# Reading a minibinder interface with a YopX domain, swap by swap

The target is a YopX protein domain-containing protein.

Target sequence: MKNYKAWDKVNKEIVDISFIDFKNKAIVSNYWRYGNSKLLSFEDVDFIECTNMRDRDGSLIYDGDILRFEDKLGTYYSYVYQEPSGEWKVDGLSLYDYSPILEKVGNKFENHNLLKESN

Starting minibinder sequence: SSETAAKIIAALEKLKAVLKELGDELLENLIEATLEAAEEKMENASDSEEDQKTLEEIQKSLEEAVARAENGESEEAIVEPLGYALSLAQ

Structure prediction before any mutation:
Amino acid sequence: MKNYKAWDKVNKEIVDISFIDFKNKAIVSNYWRYGNSKLLSFEDVDFIECTNMRDRDGSLIYDGDILRFEDKLGTYYSYVYQEPSGEWKVDGLSLYDYSPILEKVGNKFENHNLLKESN
Amino acid sequence: SSETAAKIIAALEKLKAVLKELGDELLENLIEATLEAAEEKMENASDSEEDQKTLEEIQKSLEEAVARAENGESEEAIVEPLGYALSLAQ
Repeated sequence: MKNYKAWDKVNKEIVDISFIDFKNKAIVSNYWRYGNSKLLSFEDVDFIECTNMRDRDGSLIYDGDILRFEDKLGTYYSYVYQEPSGEWKVDGLSLYDYSPILEKVGNKFENHNLLKESN
Repeated sequence: SSETAAKIIAALEKLKAVLKELGDELLENLIEATLEAAEEKMENASDSEEDQKTLEEIQKSLEEAVARAENGESEEAIVEPLGYALSLAQ
């Protein structure tokens, strides 16, 4: 599954998906660090779609990634989301238009604290 | 090696036989996906030490899956080495 990763809500880890069974509502993830795989239920994961867009440094951007805005007033953070139309956005702006000048600095699953700093 | 490739296929065929009697559709589908990936991996593998070590790791992981299936272990327990073999073959 090249266009998706998963957030394992039970183990608090982003995992790669090697197999999906839609009938049984399960995925098989890999844990390269530990040399094994796990069977995870759909209800225990959040799927993370790749936007296929890249930030200013060339890094691939995924759903929920946190991008850094800078202006003369300071630094600001917002996460990537998809509108019902299918359009990718960040802070109400078009991700397609703005991602080439923004920096990916984390994601909302692992780095929720960055969003607090913006508030 | 040709010996490693033969053992990979034998392990997958044995998994199919053992798990077909159980009627577990998820494991059956996972085995078929692993077979396809492993066949492609073996077709594309070079004689390099890295490729041969990967094939050996696939073999060992599949043999562990066979052992767990033959011992009647749970679906989750069988998925651990079988899914890892799939990941290595991709």

Every structure and binding outcome here is a computer prediction, and none has been measured.

## The binder's fourth helix and its neighbours

What happens when the starting binder takes E75->K + S87->D, both in helix 4?

Prediction: Computed affinity rises, and this mutant becomes the incumbent, the design on which further swaps are made. Binder K75 rests against target L39, as the glutamate did. Binder D87 gains hydrogen bonds to target S18 and N30, while both it and binder Y84 lose contact with target W32. The new bonds may outweigh that loss, but the charge reversal at 75 could also contribute.

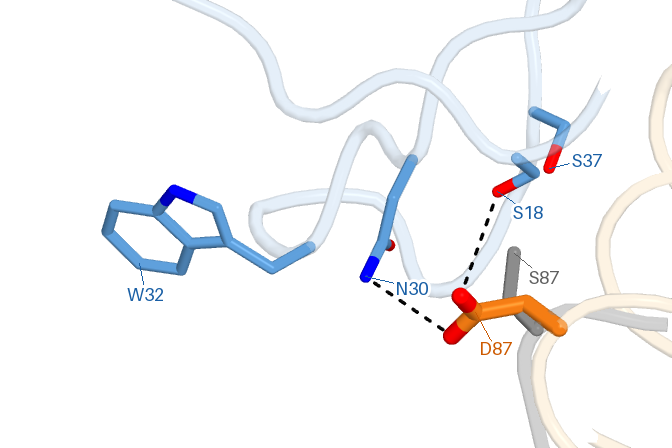
S87->D is shown with the old side chain in gray, the new one in orange, and target S18, N30, W32 and S37 in blue. Each close-up shows one of several predicted models, with close polar atoms joined by dashes; the text counts only contacts that most of the models share.

How does N29->L + Y84->Q fare, with a swap in helix 2 and another in helix 4?

Prediction: The calculation strongly disfavors it, so the incumbent stays. No reliable bound arrangement emerges. Leucine cannot make the hydrogen bond from binder N29 to target D21, and glutamine lacks the ring that binder Y84 offered target G35 and N36. Either loss could matter.

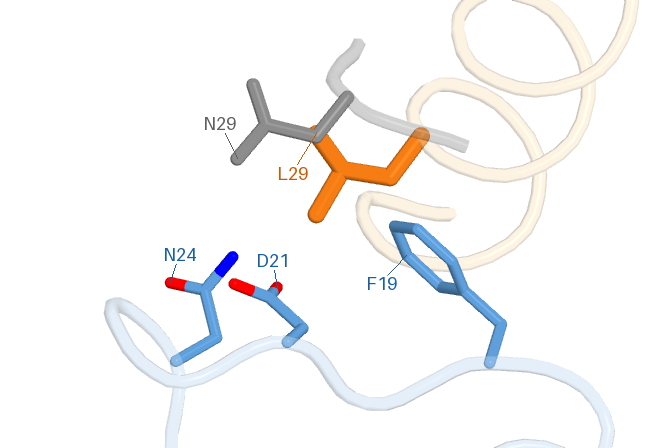
N29->L is shown beside target F19, D21 and N24.

What about L26->G + Y84->F, in the same two helices?

Prediction: This is expected to be a much weaker binder and is set aside. Its placement on the target is uncertain. Glycine removes the side chain that lay against target N24 and L39, and tends to loosen helices. Phenylalanine removes only a hydroxyl, making glycine the likelier cause, though neither swap is isolated.

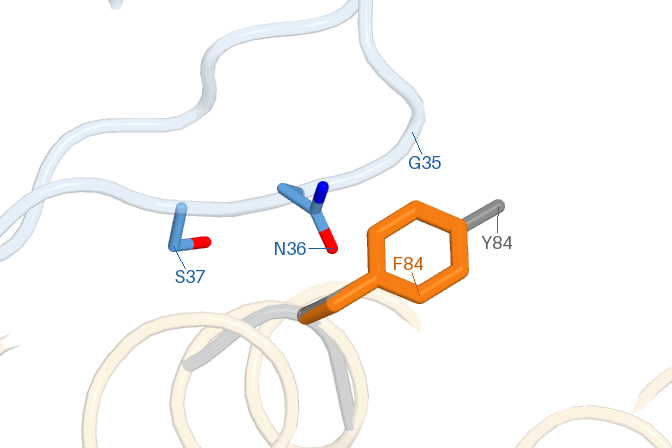
Y84->F is overlaid on the earlier design's pose, near target G35, N36 and S37.

Does the adjacent pair E80->G + P81->H in helix 4 make a difference?

Prediction: The pair is predicted to be harmless but brings no clear gain, and is not kept. Binder position 80 loses its backbone hydrogen bond with target S37, while position 81 has no lasting target contact in either form. Binder L26 picks up target D21 and A26. The lost bond may be dispensable, or offset by this packing.

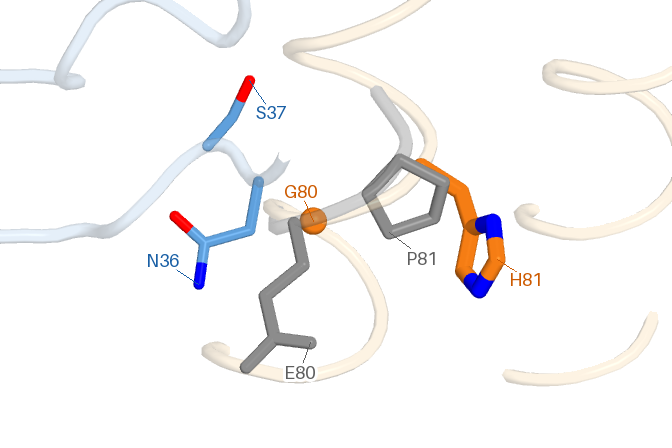
E80->G + P81->H appears with target N36 and S37.

## The target's strand face and the loop around W32

What follows from L30->I + D87->S, which alters helix 2 and restores the original serine in helix 4?

Prediction: The calculation favors this mutant, and both swaps are carried forward. Binder I30 covers target F19 and V28 as leucine did. Binder S87 keeps a hydrogen bond to target S18, drops the one to N30 and regains W32. Binder L26 also gains target D21 and A26, and binder N29 gains F19, so helix 2 may sit more snugly on the strands.

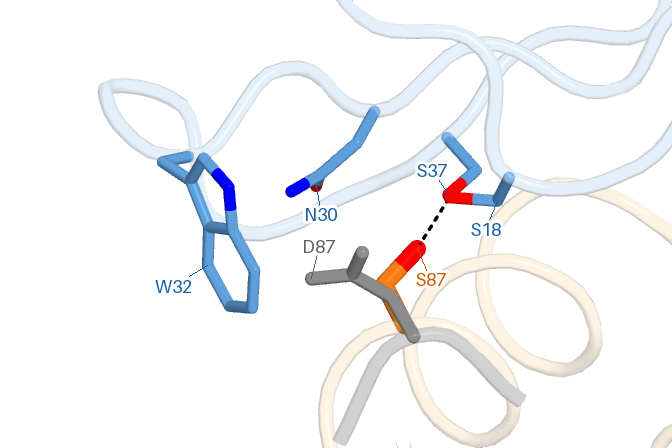
D87->S is shown among target S18, N30, W32 and S37.

Where does I30->F + Y84->R take the design?

Prediction: Modelled affinity falls steeply, and the incumbent stands. The mutant has no dependable docked structure. A phenyl ring may be too bulky where binder I30 met target F19 and V28, while arginine replaces a tyrosine that lay along target W32, G35 and N36. This pair alone cannot separate the effects.

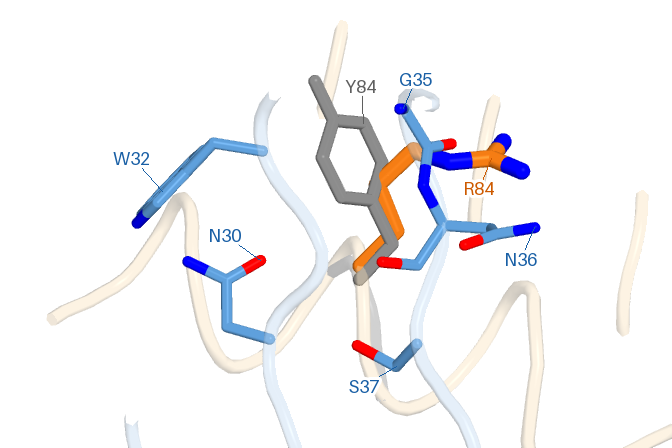
Y84->R is laid onto the earlier design's pose, with target N30, W32, G35, N36 and S37.

And E21->A + Y84->R, pairing that arginine with a swap in helix 1?

Prediction: A stronger binder is expected, and it becomes the incumbent. Binder position 21 makes no steady target contact before or after. Binder R84 leaves the tyrosine's partners for target Y31, and binder S87 gains hydrogen bonds with target Y31 and W32. Backbone bonds to target S37 disappear, as does binder L86's contact with target F19.

This shifted grip on the loop plausibly helps, although an indirect effect of binder A21 remains possible. Since arginine is acceptable here, F30 was probably the previous mutant's main problem.

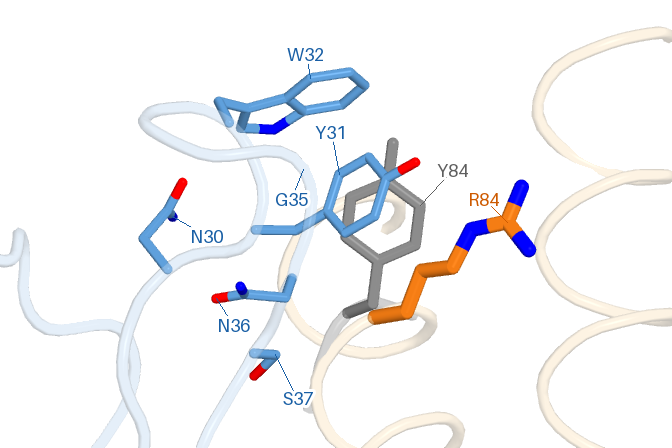
Y84->R is shown against target N30, Y31, W32, G35, N36 and S37.

## Around target D21, K23 and S18

How does the binder respond to N29->A + Q90->K, in helix 2 and at its C-terminus?

Prediction: The swaps are predicted to be very harmful and are dropped. Binder A29 still touches target F19 but cannot hydrogen-bond to D21. Binder K90 holds the backbone of target S18 but loses glutamine's other contacts with that residue. Losing polar partners at both sites may explain the decline.

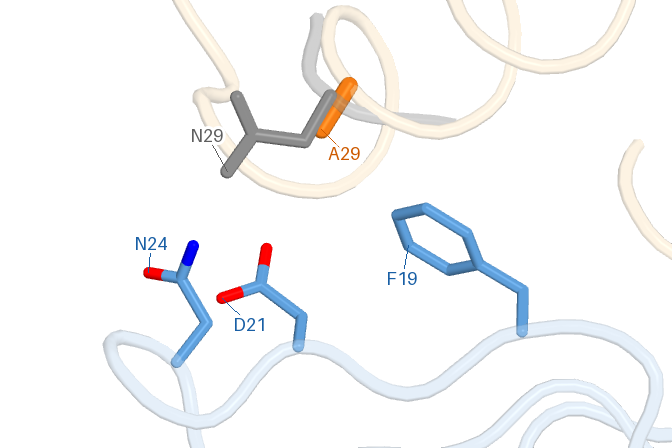
N29->A is drawn with target F19, D21 and N24.

What do two valines in helix 2, N29->V + A33->V, do?

Prediction: Computed affinity drops sharply, leaving the incumbent in place. No convincing complex forms in the calculation. Both original binder residues touched target F19, and N29 also bonded to target D21. Valine cannot supply that bond, adds bulk at position 33 and is a poorer helix former than alanine, any of which might contribute.

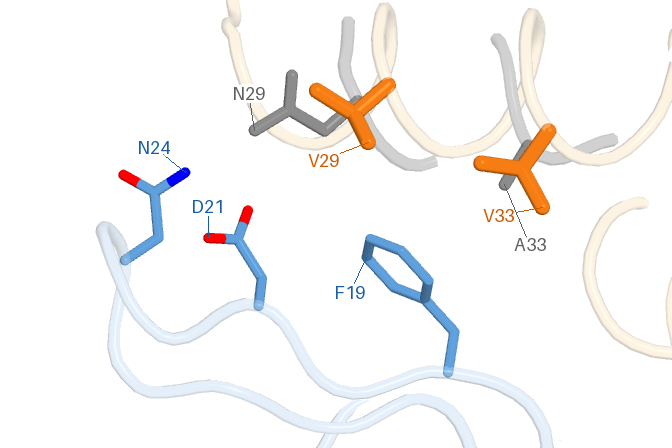
N29->V + A33->V is shown near target F19, D21 and N24.

How do the longer side chains of L26->M + N29->Q perform?

Prediction: They are heavily disfavored by the calculation and are not adopted. The binding geometry is left unresolved. Binder L26 had nestled among target D21, N24, A26 and L39, with binder N29 bonding to D21. Both swaps preserve chemical class, which suggests that shape or reach matters at one or both positions.

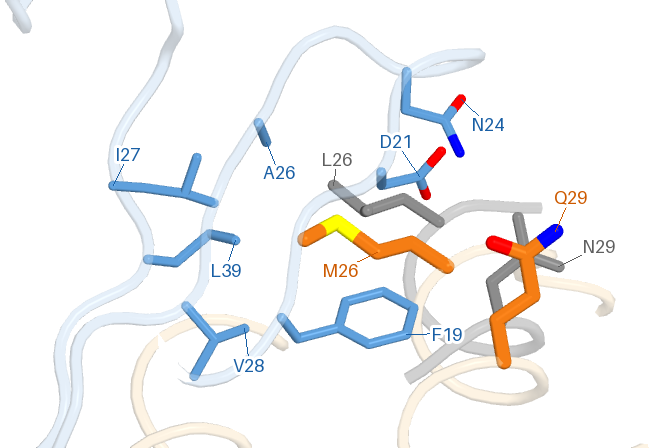
L26->M + N29->Q appears with target residues including F19, D21, N24, A26 and L39.

What is the effect of E25->H + Q90->S, in helix 2 and at the chain's end?

Prediction: Much weaker binding is expected, so neither swap stays. The mutant cannot be placed with confidence. Histidine removes the negative charge that paired binder E25 with target K23, and serine may be too short to reproduce glutamine's hold on target S18.

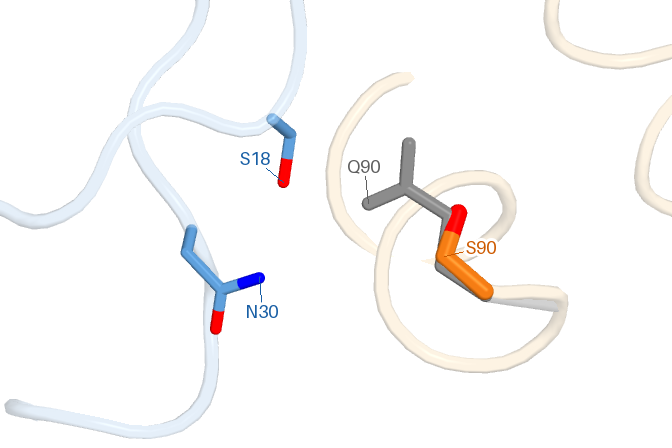
Q90->S is superimposed on the earlier design's pose, beside target S18 and N30.

What comes of E25->D + R84->Y, a shorter acid together with the original tyrosine?

Prediction: Predicted affinity falls, and the incumbent is retained. Binder D25 keeps the salt bridge to target K23 and bonds to N24, but lies near the like charge of target D21. Binder Y84 returns to its old partners and the backbone bonds to target S37 reappear, while binder S87 loses its bond to target W32. Charge repulsion, the reverted loop grip or both could be responsible.

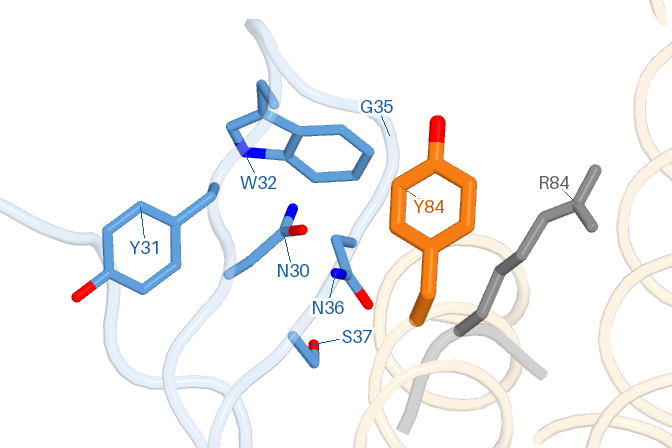
R84->Y is shown with target N30, Y31, W32, G35, N36 and S37.

## The hydrophobic patch and its rim

How does I30->Y + L86->Q, spanning helices 2 and 4, compare with the incumbent?

Prediction: It is expected to bind far more weakly and is discarded. The binder adopts a different pose. Its Y30 meets target D21, N24 and L39 instead of F19 and V28, and its Q86 lies on target F19 instead of S18. As with phenylalanine, a large ring at position 30 seems a poor fit for the original site.

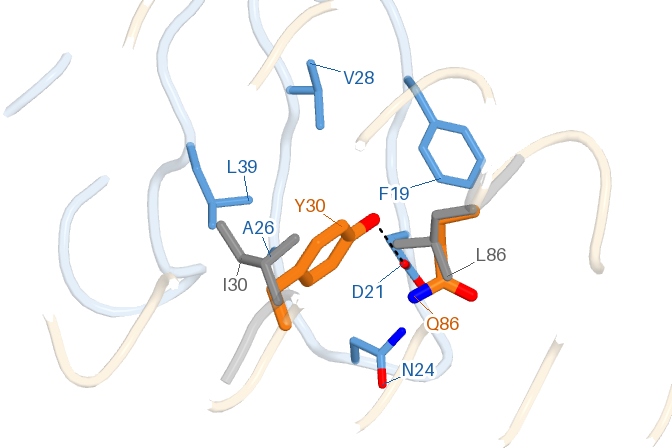
I30->Y + L86->Q is shown with the old binder laid onto the new pose, near target F19, D21, N24, A26, V28 and L39.

What if helix 4 takes K75->V + E80->H?

Prediction: The calculation disfavors this by a wide margin, and the incumbent holds. Binder V75 only grazes target L39, which the longer lysine lay against. Binder H80 engages target N36 and S37, further backbone bonds to S37 return, and binder S87 loses its bond to target W32. Added contacts around S37 apparently do not compensate for what is lost.

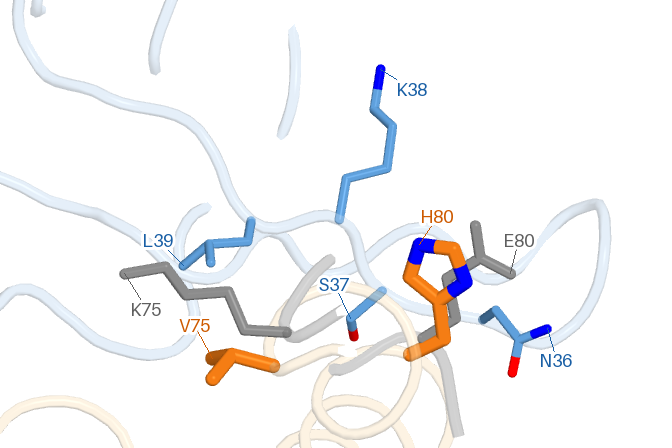
K75->V + E80->H is drawn beside target N36, S37, K38 and L39.

How does E25->Q + G83->A turn out, removing a charge from helix 2 and adding a methyl to helix 4?

Prediction: A large loss of affinity is computed, and the pair is left behind. Binder Q25 loses the salt bridge to target K23. Binder A83 presses on target S37, while binder V79 leaves target V28 and binder S87 loses its bond to target W32. The missing charge may be costly, and the methyl may nudge helix 4 out of place.

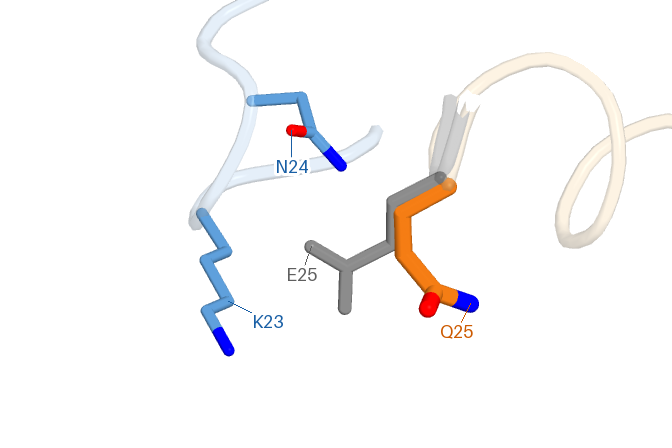
E25->Q is shown next to target K23 and N24.

What results from trimming two side chains with I30->A + S87->G?

Prediction: The trimming is predicted to be severely harmful and is rejected. No trustworthy pose is found. Alanine probably covers less of target F19 and V28 than isoleucine does. Glycine removes the hydroxyl from a position that bonded to target S18 and Y31, and may make the end of helix 4 more flexible.

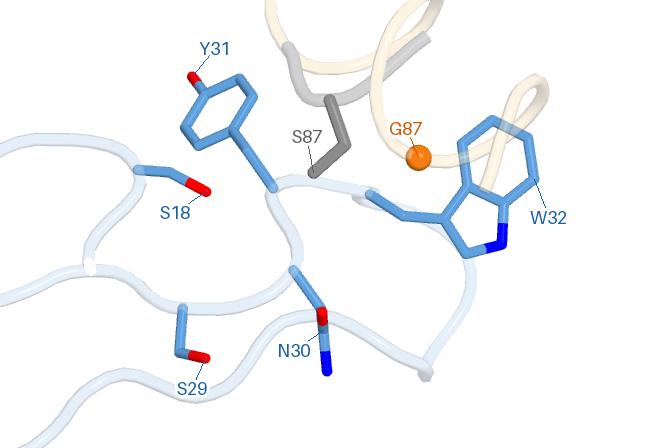
S87->G appears among target S18, S29, N30, Y31 and W32.

What does L26->F + R84->K do, bringing in a ring and a different positive side chain?

Prediction: Modelled affinity is essentially unchanged, so the incumbent remains. Binder F26 keeps leucine's partners and also reaches target F19 and V28, while binder K84 rests on target Y31 as arginine did. Both positions seem to have some latitude, but the extra contacts yield no evident benefit.

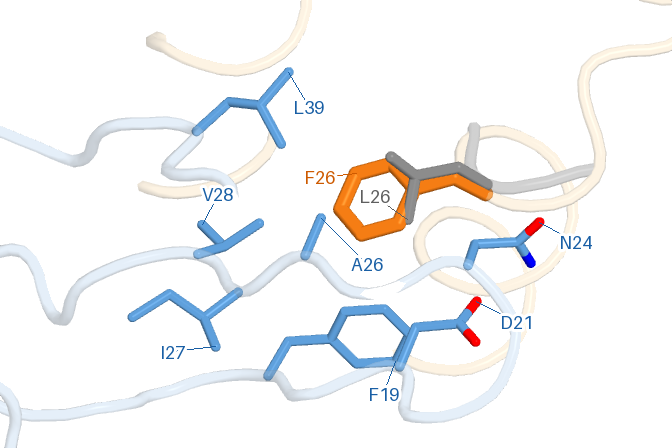
L26->F is shown with target F19, D21, N24, A26, I27, V28 and L39.

And how does L26->I + S87->E fare?

Prediction: This mutant is expected to be a far weaker binder and is not taken up. Binder I26 retains target N24 and A26 but loses D21 and L39. Binder E87 still bonds to target S18 but gives up Y31 and W32 for N30, and binder L86 and Q90 lose contacts with S18. Poorer packing by helix 2 and a disturbed end of helix 4 are both plausible causes.

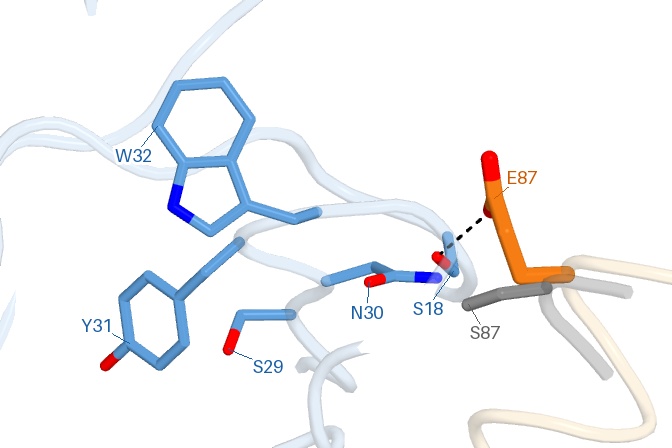
S87->E is drawn with target S18, S29, N30, Y31 and W32.

## What this target wants from a binder

The best design overall carries E21->A + L30->I + E75->K + Y84->R. It is predicted to bind far more strongly than the starting design, with a confidently modelled interface.

Final sequence: SSETAAKIIAALEKLKAVLKALGDELLENIIEATLEAAEEKMENASDSEEDQKTLEEIQKSLEEAVARAENGESKEAIVEPLGRALSLAQ

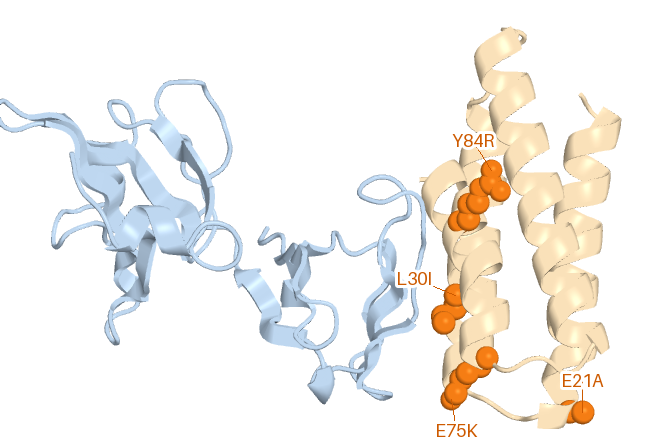
The whole final complex is shown with the target in pale blue, the binder in pale orange and the side chains that differ from the start as orange spheres.

Because the swaps came in pairs, preferences at single positions are inferences. Over the target's hydrophobic patch of F19, A26, V28 and L39, the predictions favor binder L26, I30, A33 and V79, with the long side chain of K75 alongside. Binder position 30 appears to need a medium aliphatic residue, since mutants with alanine or an aromatic ring there do much worse. Position 26 accepts leucine or phenylalanine, whereas glycine, methionine and isoleucine occur only in strongly disfavored mutants.

At the polar rim, the predictions favor binder E25 for target K23, binder N29 for target D21, and binder Q90, beside L86, for target S18. Every mutant replacing E25, N29 or Q90 loses predicted affinity, even when the replacement is chemically similar.

At the target's Y31 and W32 loop, they favor a long, positive arginine or lysine at binder position 84, a small hydrogen-bonding serine at 87, and binder L88 against W32. Aspartate at 87 appears in one favored mutant, but glycine and glutamate there are best avoided. Keeping binder G83 is the cautious choice, and trading the hold on target Y31 and W32 for contacts around S37 goes with weaker predicted binding.